Mutational analysis of a nanobody designed against a Rho-binding antiterminator

The starting design was a nanobody (VHH) of 118 residues, modelled lying against a helix of the Rho-binding antiterminator from Ignavibacteriota. All structures and binding effects described here were computed, and however credible they seem, none was measured.

Target sequence: MQNYSPINCSFYDQLENAIVIKEKVLFEYLNENQSMEKYEGILLDIYSRDKAEFVKLADGCSVRLDFIHKLNDIENIGSCKI

Starting nanobody sequence: QVQLQESGGGLVQAGGSLRLSCAASAADISNFTMGWYRQAPGKERAAAAAAGRSGGTAAADSVKGRFTISRDNAKNTVYLQMNSLKPEDTAVYYCAAYRFSPRRKTYWGQGTQVTVSS

Co-folded model of the target and the binder:
């Protein structure tokens, strides 16, 4: 299991903004087998568990934030910079 | 708890522009995702734009390219620049402050009417 790495603050904003806007997004992430998954739907919430943060998808899945590759046209690049 | 007061609404012709302001008090908006919502007659209130704590912004598809949210944490104020207005933009516009942690909470302003005529 990989240690959790905090994501870029700007990308974090986009996740929260997407939850607020509540419109269908195109969401790409690495699953637990390190395979790329695509999801098209609403993001429900962000929550913390076991020193990591997760986004809850409307299909019932939860994705650790550092496994997210892309939200619409926005790539999850780098770490949170102050 | 945060208190929000909108201003800048009014009557404007289609194709025109308006700038809404939302003054916040009783709390520092730097800790919130800020948003503008609107409610057209007979419709549910829906988010039009959001601005995150680190400056990232987003807009609903229906207003992308026309509406721009901005925030000035030093003035504890949020703005909505609305350009290329259409009659379907007619609605009551609400400023909102959204806290995700420790528990999700949305604080609402009183609303300001925007009416777009042909």
């Amino acid at each position: 299991m990989q240690n959790y790495s905090p994501i870029n603050c700007s990308f974090y904003d986009q996740l929260e903004n997407a939850i607020v806007i509540k419109e269908k997004v195109l969401f790409e992430y690495l699953n637990e087998n390190q395979s790329m998954e695509k999801y098209e739907g609403i993001l429900l919430d962000i929550y913390s568990r076991d020193k990591a943060e997760f986004v809850k998808l409307a299909d019932g899945c939860s994705v650790r934030l550092d496994f997210i590759h892309k939200l619409n046209d926005i790539e999850n690049i780098g770490s949170c910079k102050i | 708890q945060v208190q929000l007061q909108e201003s800048g609404g009014g009557l404007v012709q289609a194709g025109g522009s308006l700038r809404l302001s939302c003054a916040a008090s009783a709390a520092d908006i730097s800790n919130f995702t800020m948003g503008w919502y609107r409610q057209a007659p007979g419709k549910e209130r829906a988010a039009a734009a959001a601005a995150g704590r680190s400056g990232g912004t987003a807009a609903a598809d229906s207003v992308k390219g026309r509406f721009t949210i901005s925030r000035d944490n030093a003035k504890n104020t949020v703005y909505l620049q609305m350009n290329s207005l259409k009659p379907e933009d007619t609605a009551v516009y609400y400023c909102a402050a959204y806290r995700f942690s420790p528990r999700r909470k949305t604080y609402w302003g009183q609303g300001t009417q925007v009416t777009v005529s042909s």

Residues are numbered sequentially along each chain, without an antibody scheme. The nanobody's CDR2 backbone hydrogen-bonded to target D13, Q14 and N17, while CDR1 and CDR2 side chains met target E16. Farther along the helix, framework Y37 and A47 helped cover target V20, and in CDR3, R104 formed a salt bridge with target D45. Each step mutated the nanobody and was compared with the best design so far.

The first step combined R53->Y and A58->P in CDR2. R53 had formed a salt bridge with target E16 and a backbone bond to D13, and A58 had rested against target N17. The variant was a far poorer predicted binder and could not be placed reliably on the target. Tyrosine gave up the charge, and proline may have distorted the backbone.

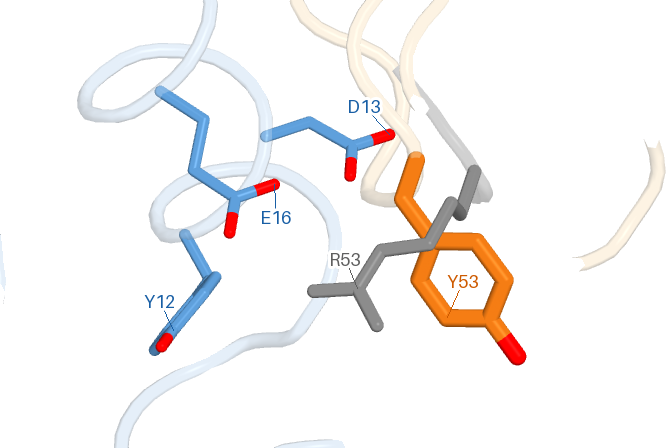
R53->Y overlaid on the earlier pose near target Y12, D13 and E16, with the old side chain gray, the new one orange and target residues blue. Here and below, any dashes link polar atoms that lie close in one sampled model; only those that persist from model to model count as bonds in the text.

The second step made A58->L, beside target N17, and Y98->H, where the CDR3 tyrosine had leaned on target V20. The result was a predicted gain, and both mutations were carried forward. L58 reached beyond target N17 to A18 and I21, while H98 still met V20 and the R104 salt bridge lapsed. Leucine plausibly buried more nonpolar surface, although its contribution was not separated from the histidine's.

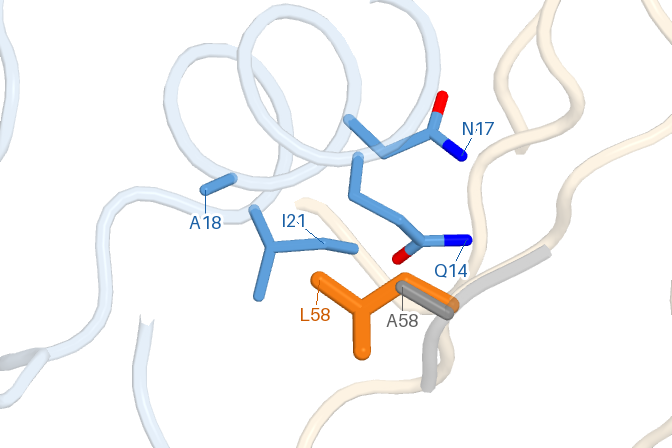
A58->L beside target Q14, N17, A18 and I21.

Next came A59->Q and F100->L. A59 in CDR2 had only grazed target I21, whereas F100 in CDR3 had covered target E16, I19 and V20. Predicted binding was essentially unchanged, and neither mutation was kept. Q59 stayed peripheral and L100 retained only target E16. T33 and R53 lost their bonds to that glutamate, but R104 paired with it and with D45, perhaps in compensation.

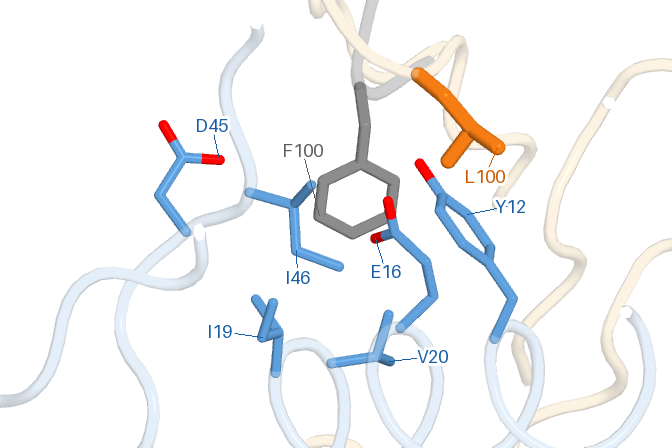
F100->L among target Y12, E16, I19, V20, D45 and I46.

In the fourth step, T33->A replaced a CDR1 hydrogen-bond partner of target E16, and G52->K replaced a CDR2 glycine whose backbone bonded to target N17. The pair was expected to reduce affinity sharply, and no dependable complex emerged. Alanine lacks the hydroxyl, and lysine probably found no room so close to the helix.

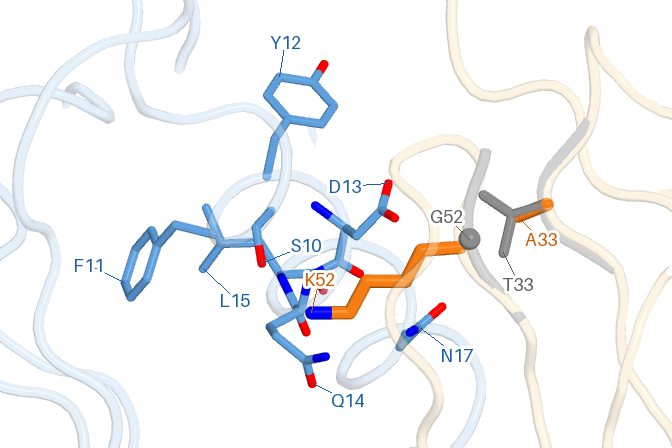
G52->K and T33->A overlaid on the earlier pose, near target D13, Q14 and N17.

R53->P and H98->D followed, altering the partner of target D13 and E16 and a residue touching target V20. This was a large predicted loss, with the binding position unresolved. Proline has no amide hydrogen to donate, and aspartate would put a charge against a hydrophobic side chain, so either could have been responsible.

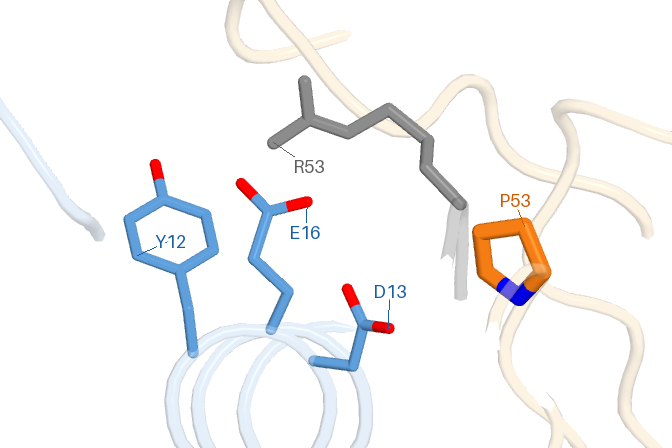
R53->P with target Y12, D13 and E16.

The sixth step paired R53->Y, at the salt bridge to target E16, with L58->I, at the contact with target N17, A18 and I21. The variant was inferior by the score. Y53 kept the backbone bond to target D13 without the salt bridge, and I58 no longer reached A18, so both changes may have cost something. Because this complex held together, the proline became the likelier cause of the first step's collapse.

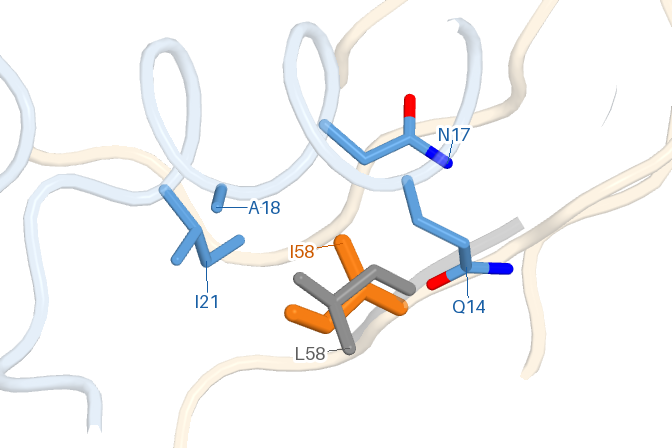
L58->I beside target Q14, N17, A18 and I21.

G52->L and T57->L then changed CDR2 residues whose backbones had bonded to target N17 and Q14, respectively. They were expected to hurt badly, and the model settled on no trustworthy arrangement. Leucine can make the same backbone bonds in principle, which suggested a problem of bulk or loop shape.

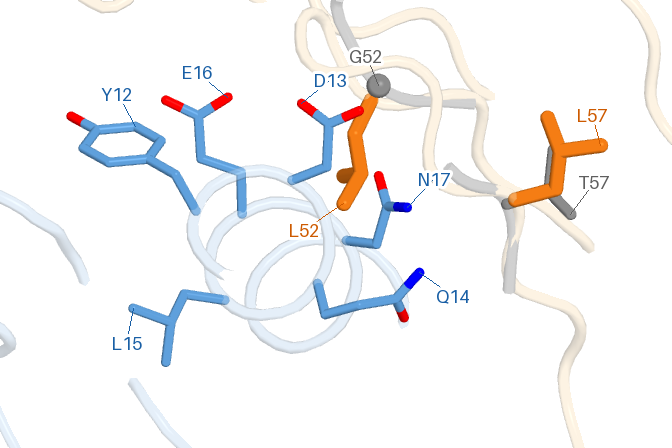
G52->L and T57->L overlaid on the earlier pose, near target D13, Q14 and N17.

The eighth step joined G52->Y, next to target N17, with R53->K, opposite target D13 and E16. A much poorer predicted binder resulted, and its placement was uncertain. Since lysine preserved the positive charge, suspicion fell mainly on the aromatic ring introduced in place of glycine.

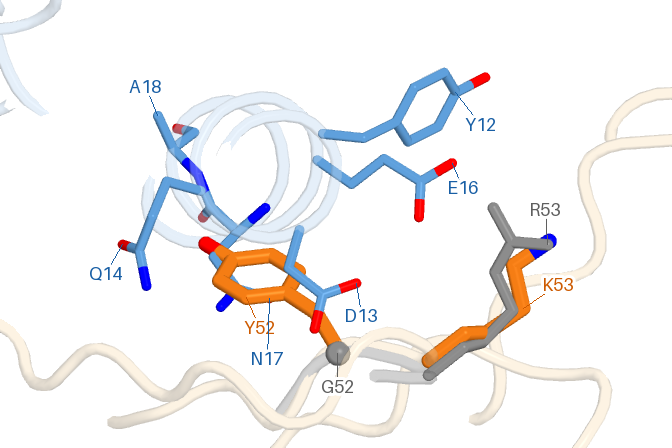
G52->Y and R53->K overlaid on the earlier pose, near target D13, E16 and N17.

In the ninth step, T33->Y and T57->D replaced the threonines that had bonded to target E16 and Q14. The predicted loss was large. Y33 hydrogen-bonded to target D13 and lay against D13 and E16, and D57 kept its backbone bond. However, Y37 left target V20, A50 left I21 and G52 lost its bond to N17. The tyrosine may have wedged the surfaces apart, while the aspartate added negative charge near an acidic helix.

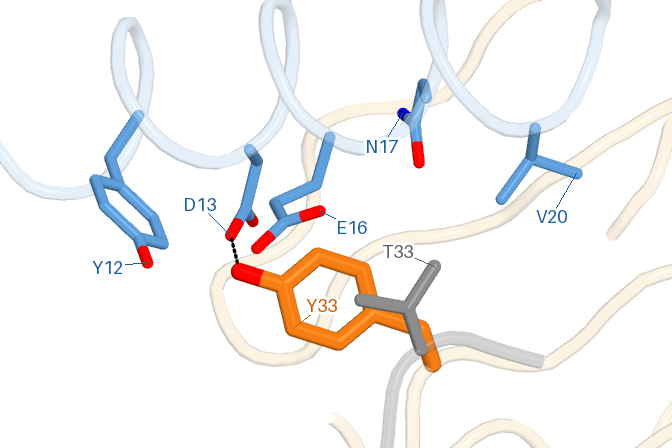
T33->Y near target Y12, D13, E16, N17 and V20.

G52->K returned, now with R53->T, at the positions that had bonded to target N17 and to D13 and E16. The variant was far inferior by the score and had no well-defined docking position. Crowding at position 52 was again plausible, possibly compounded by removal of the salt bridge.

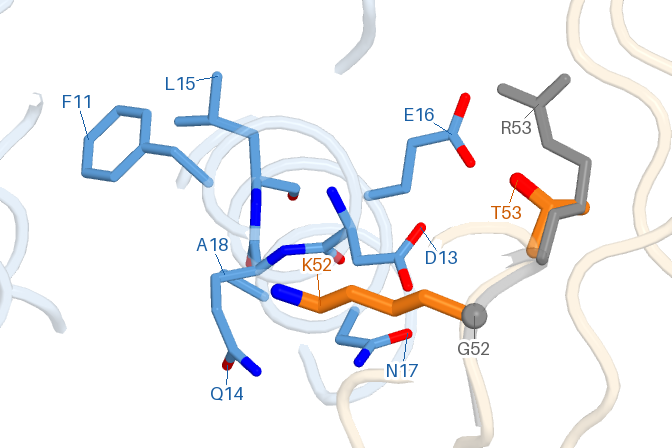
G52->K and R53->T overlaid on the earlier pose, near target D13, E16 and N17.

The eleventh step tried G52->Q at the backbone contact with target N17, and A59->I at the fringe of target I21. Affinity was expected to fall steeply, and the complex could not be modelled with confidence. Position 59 had tolerated a larger residue before, whereas charged, aliphatic, aromatic and neutral polar replacements of G52 had all accompanied severe losses. The common factor appeared to be the added side chain, although G52 was never mutated alone.

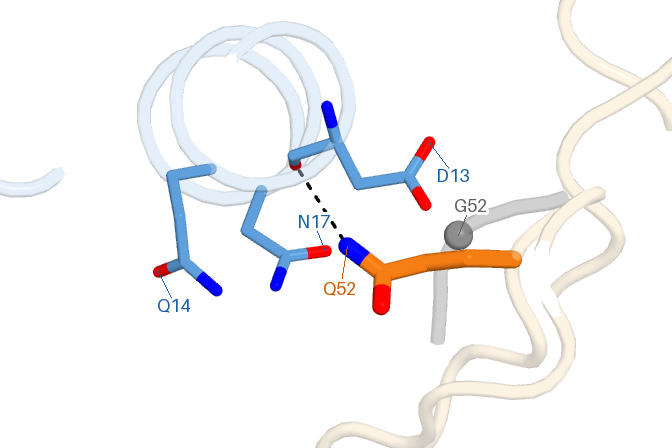
G52->Q with target D13, Q14 and N17.

G56->L was then combined with F100->L. The CDR2 glycine had made backbone bonds to target D13 and N17, and the phenylalanine had covered target E16, I19 and V20. This pair was expected to hurt. L56 fitted against target S10 and Q14 but lost the D13 bond, neighbouring S54 and T57 lost contacts, and L100 again met only target E16. As F100->L had appeared in a neutral step, a nonpolar side chain in the polar surroundings of position 56 seemed the likelier problem.

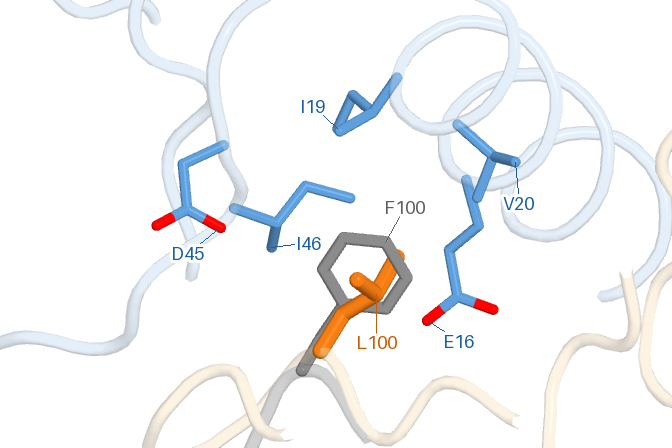
F100->L near target E16, I19, V20, D45 and I46.

The thirteenth step made A50->G and G55->N in CDR2, where alanine had nestled against target N17, V20 and I21 and glycine had made a backbone bond to target D13. It produced a poorer predicted binder. N55 preserved that bond, but G50 scarcely reached the helix, G52 lost its bond to target N17, and L58 slipped off A18. Removing the methyl group probably loosened the fit.

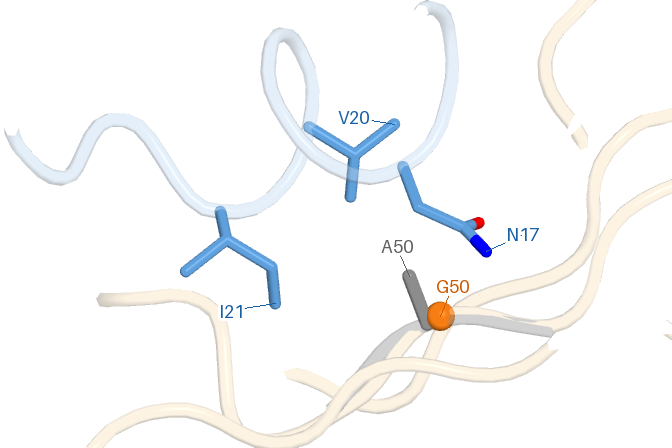
A50->G facing target N17, V20 and I21.

Also in CDR2, A51->V changed a residue that had merely brushed target N17, and S54->P one that had touched target C9 and bonded to D13 through its backbone. A predicted loss followed. V51 remained marginal. P54 touched target D13, but the backbone bonds from positions 53 through 56 to that aspartate all disappeared, despite a new salt bridge from R53. Proline, lacking an amide hydrogen, most likely disrupted the turn that cradled it.

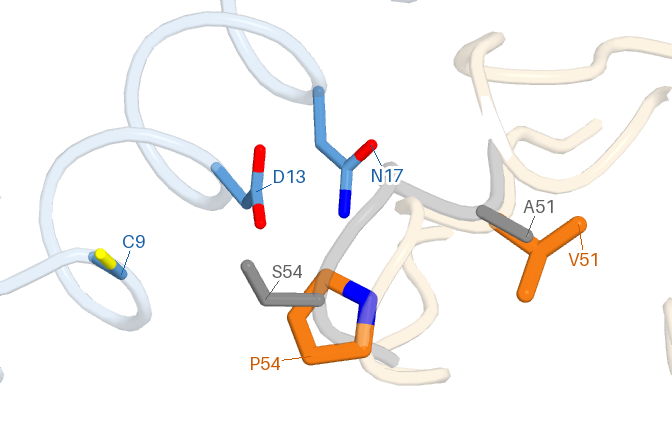
S54->P and A51->V near target C9, D13 and N17.

The fifteenth step introduced N31->D and F32->Y at CDR1 positions with no persistent target contact. The score made little distinction between this variant and the best design so far, which was retained. Neither new side chain engaged the target, which probably explained the indifference.

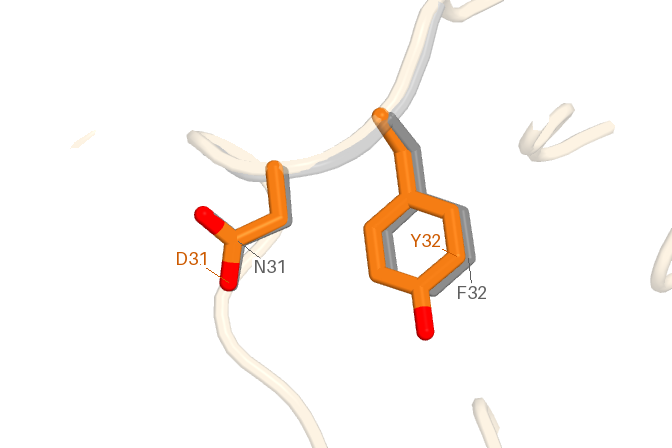
N31->D and F32->Y, with no target residue close enough to be drawn.

A50->T, against target N17, V20 and I21, was next tested with R53->Y, opposite target D13 and E16. The combination was expected to reduce affinity. T50 kept the alanine's contacts and added a hydrogen bond to target N17, but the E16 salt bridge was gone, as were the contacts of S54 with target C9 and T57 with Q14. T57 had lost the same bond in the sixth step, hinting that tyrosine shifted the loop.

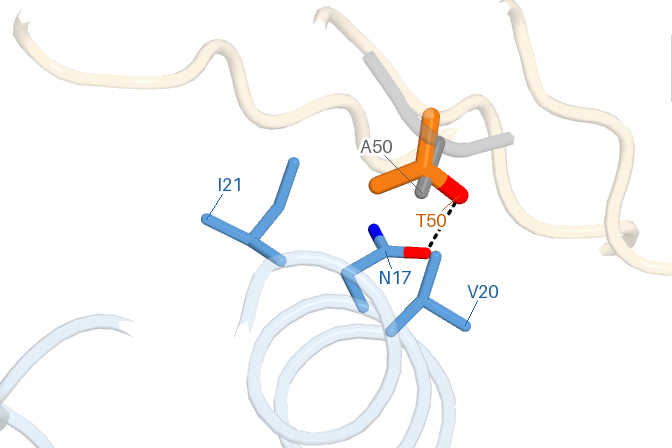
A50->T facing target N17, V20 and I21.

The seventeenth step made R53->N, at the contact with target D13 and E16, and F100->R, at the contact with target E16, I19 and V20. There was no appreciable predicted gain or loss, and the mutations were not adopted. N53 only skimmed target D13, R100 lay against target Y12, and S101 gained hydrogen bonds to target S48. R53 was thus replaceable in this context, perhaps because the new CDR3 contacts offset its loss.

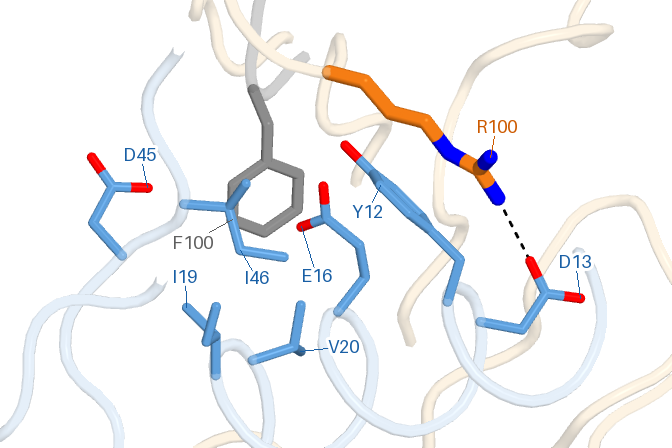
F100->R among target Y12, D13, E16, I19, V20, D45 and I46.

G56->N and S101->L were then introduced together. G56 had bonded to target D13 and N17 through its backbone, while S101 in CDR3 had no lasting contact. The pair was expected to enhance affinity, and both mutations were kept. N56 preserved the backbone bonds and added hydrogen bonds to target S10, D13 and Q14, an option leucine had lacked. L101 settled against target I46, Y47, S48 and E53. R104 regained its salt bridge, although T57 lost its bond to target Q14 and L58 its contact with A18. Either the richer polar network or the newly covered strand surface could have supplied the gain.

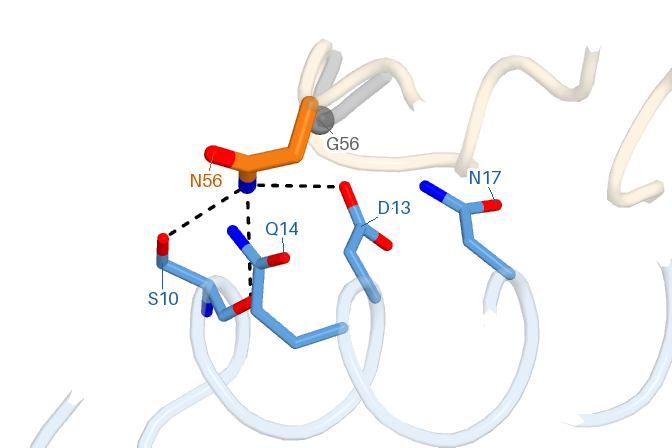
G56->N among target S10, D13, Q14 and N17.

This variant was the best overall. It carried G56->N, A58->L, Y98->H and S101->L, had a confidently modelled interface, and was a far better predicted binder than the starting design.

Final nanobody sequence: QVQLQESGGGLVQAGGSLRLSCAASAADISNFTMGWYRQAPGKERAAAAAAGRSGNTLAADSVKGRFTISRDNAKNTVYLQMNSLKPEDTAVYYCAAHRFLPRRKTYWGQGTQVTVSS

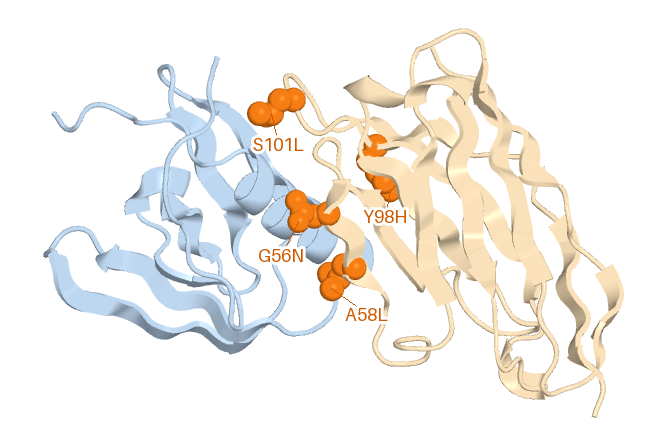
The final complex, with the target pale blue, the nanobody pale orange and side chains differing from the start as orange spheres.

The predictions favored a binder that met the polar part of the target helix, from S10 to N17, with a close-fitting CDR2. That meant glycine at nanobody position 52, an intact backbone from 53 to 56 around target D13, and a hydrogen-bonding side chain such as asparagine at 56. Target E16 was well served by the small hydroxyl-bearing T33 and the positive R53, though neutral steps showed that other arrangements could stand in.

Target V20 and I21 favored nonpolar cover from nanobody Y37, A47, A50 and L58, with H98 and F100 also over V20, and the strand around target I46 and Y47 accepted leucine at nanobody position 101. The R104 salt bridge came and went without tracking the outcome. With the caveat that mutations were always tested in pairs, the predictions argued against larger residues at 52, proline at 53, 54 or 58, tyrosine at 33 or 53, glycine at 50, leucine at 56, and aspartate at 57 or 98.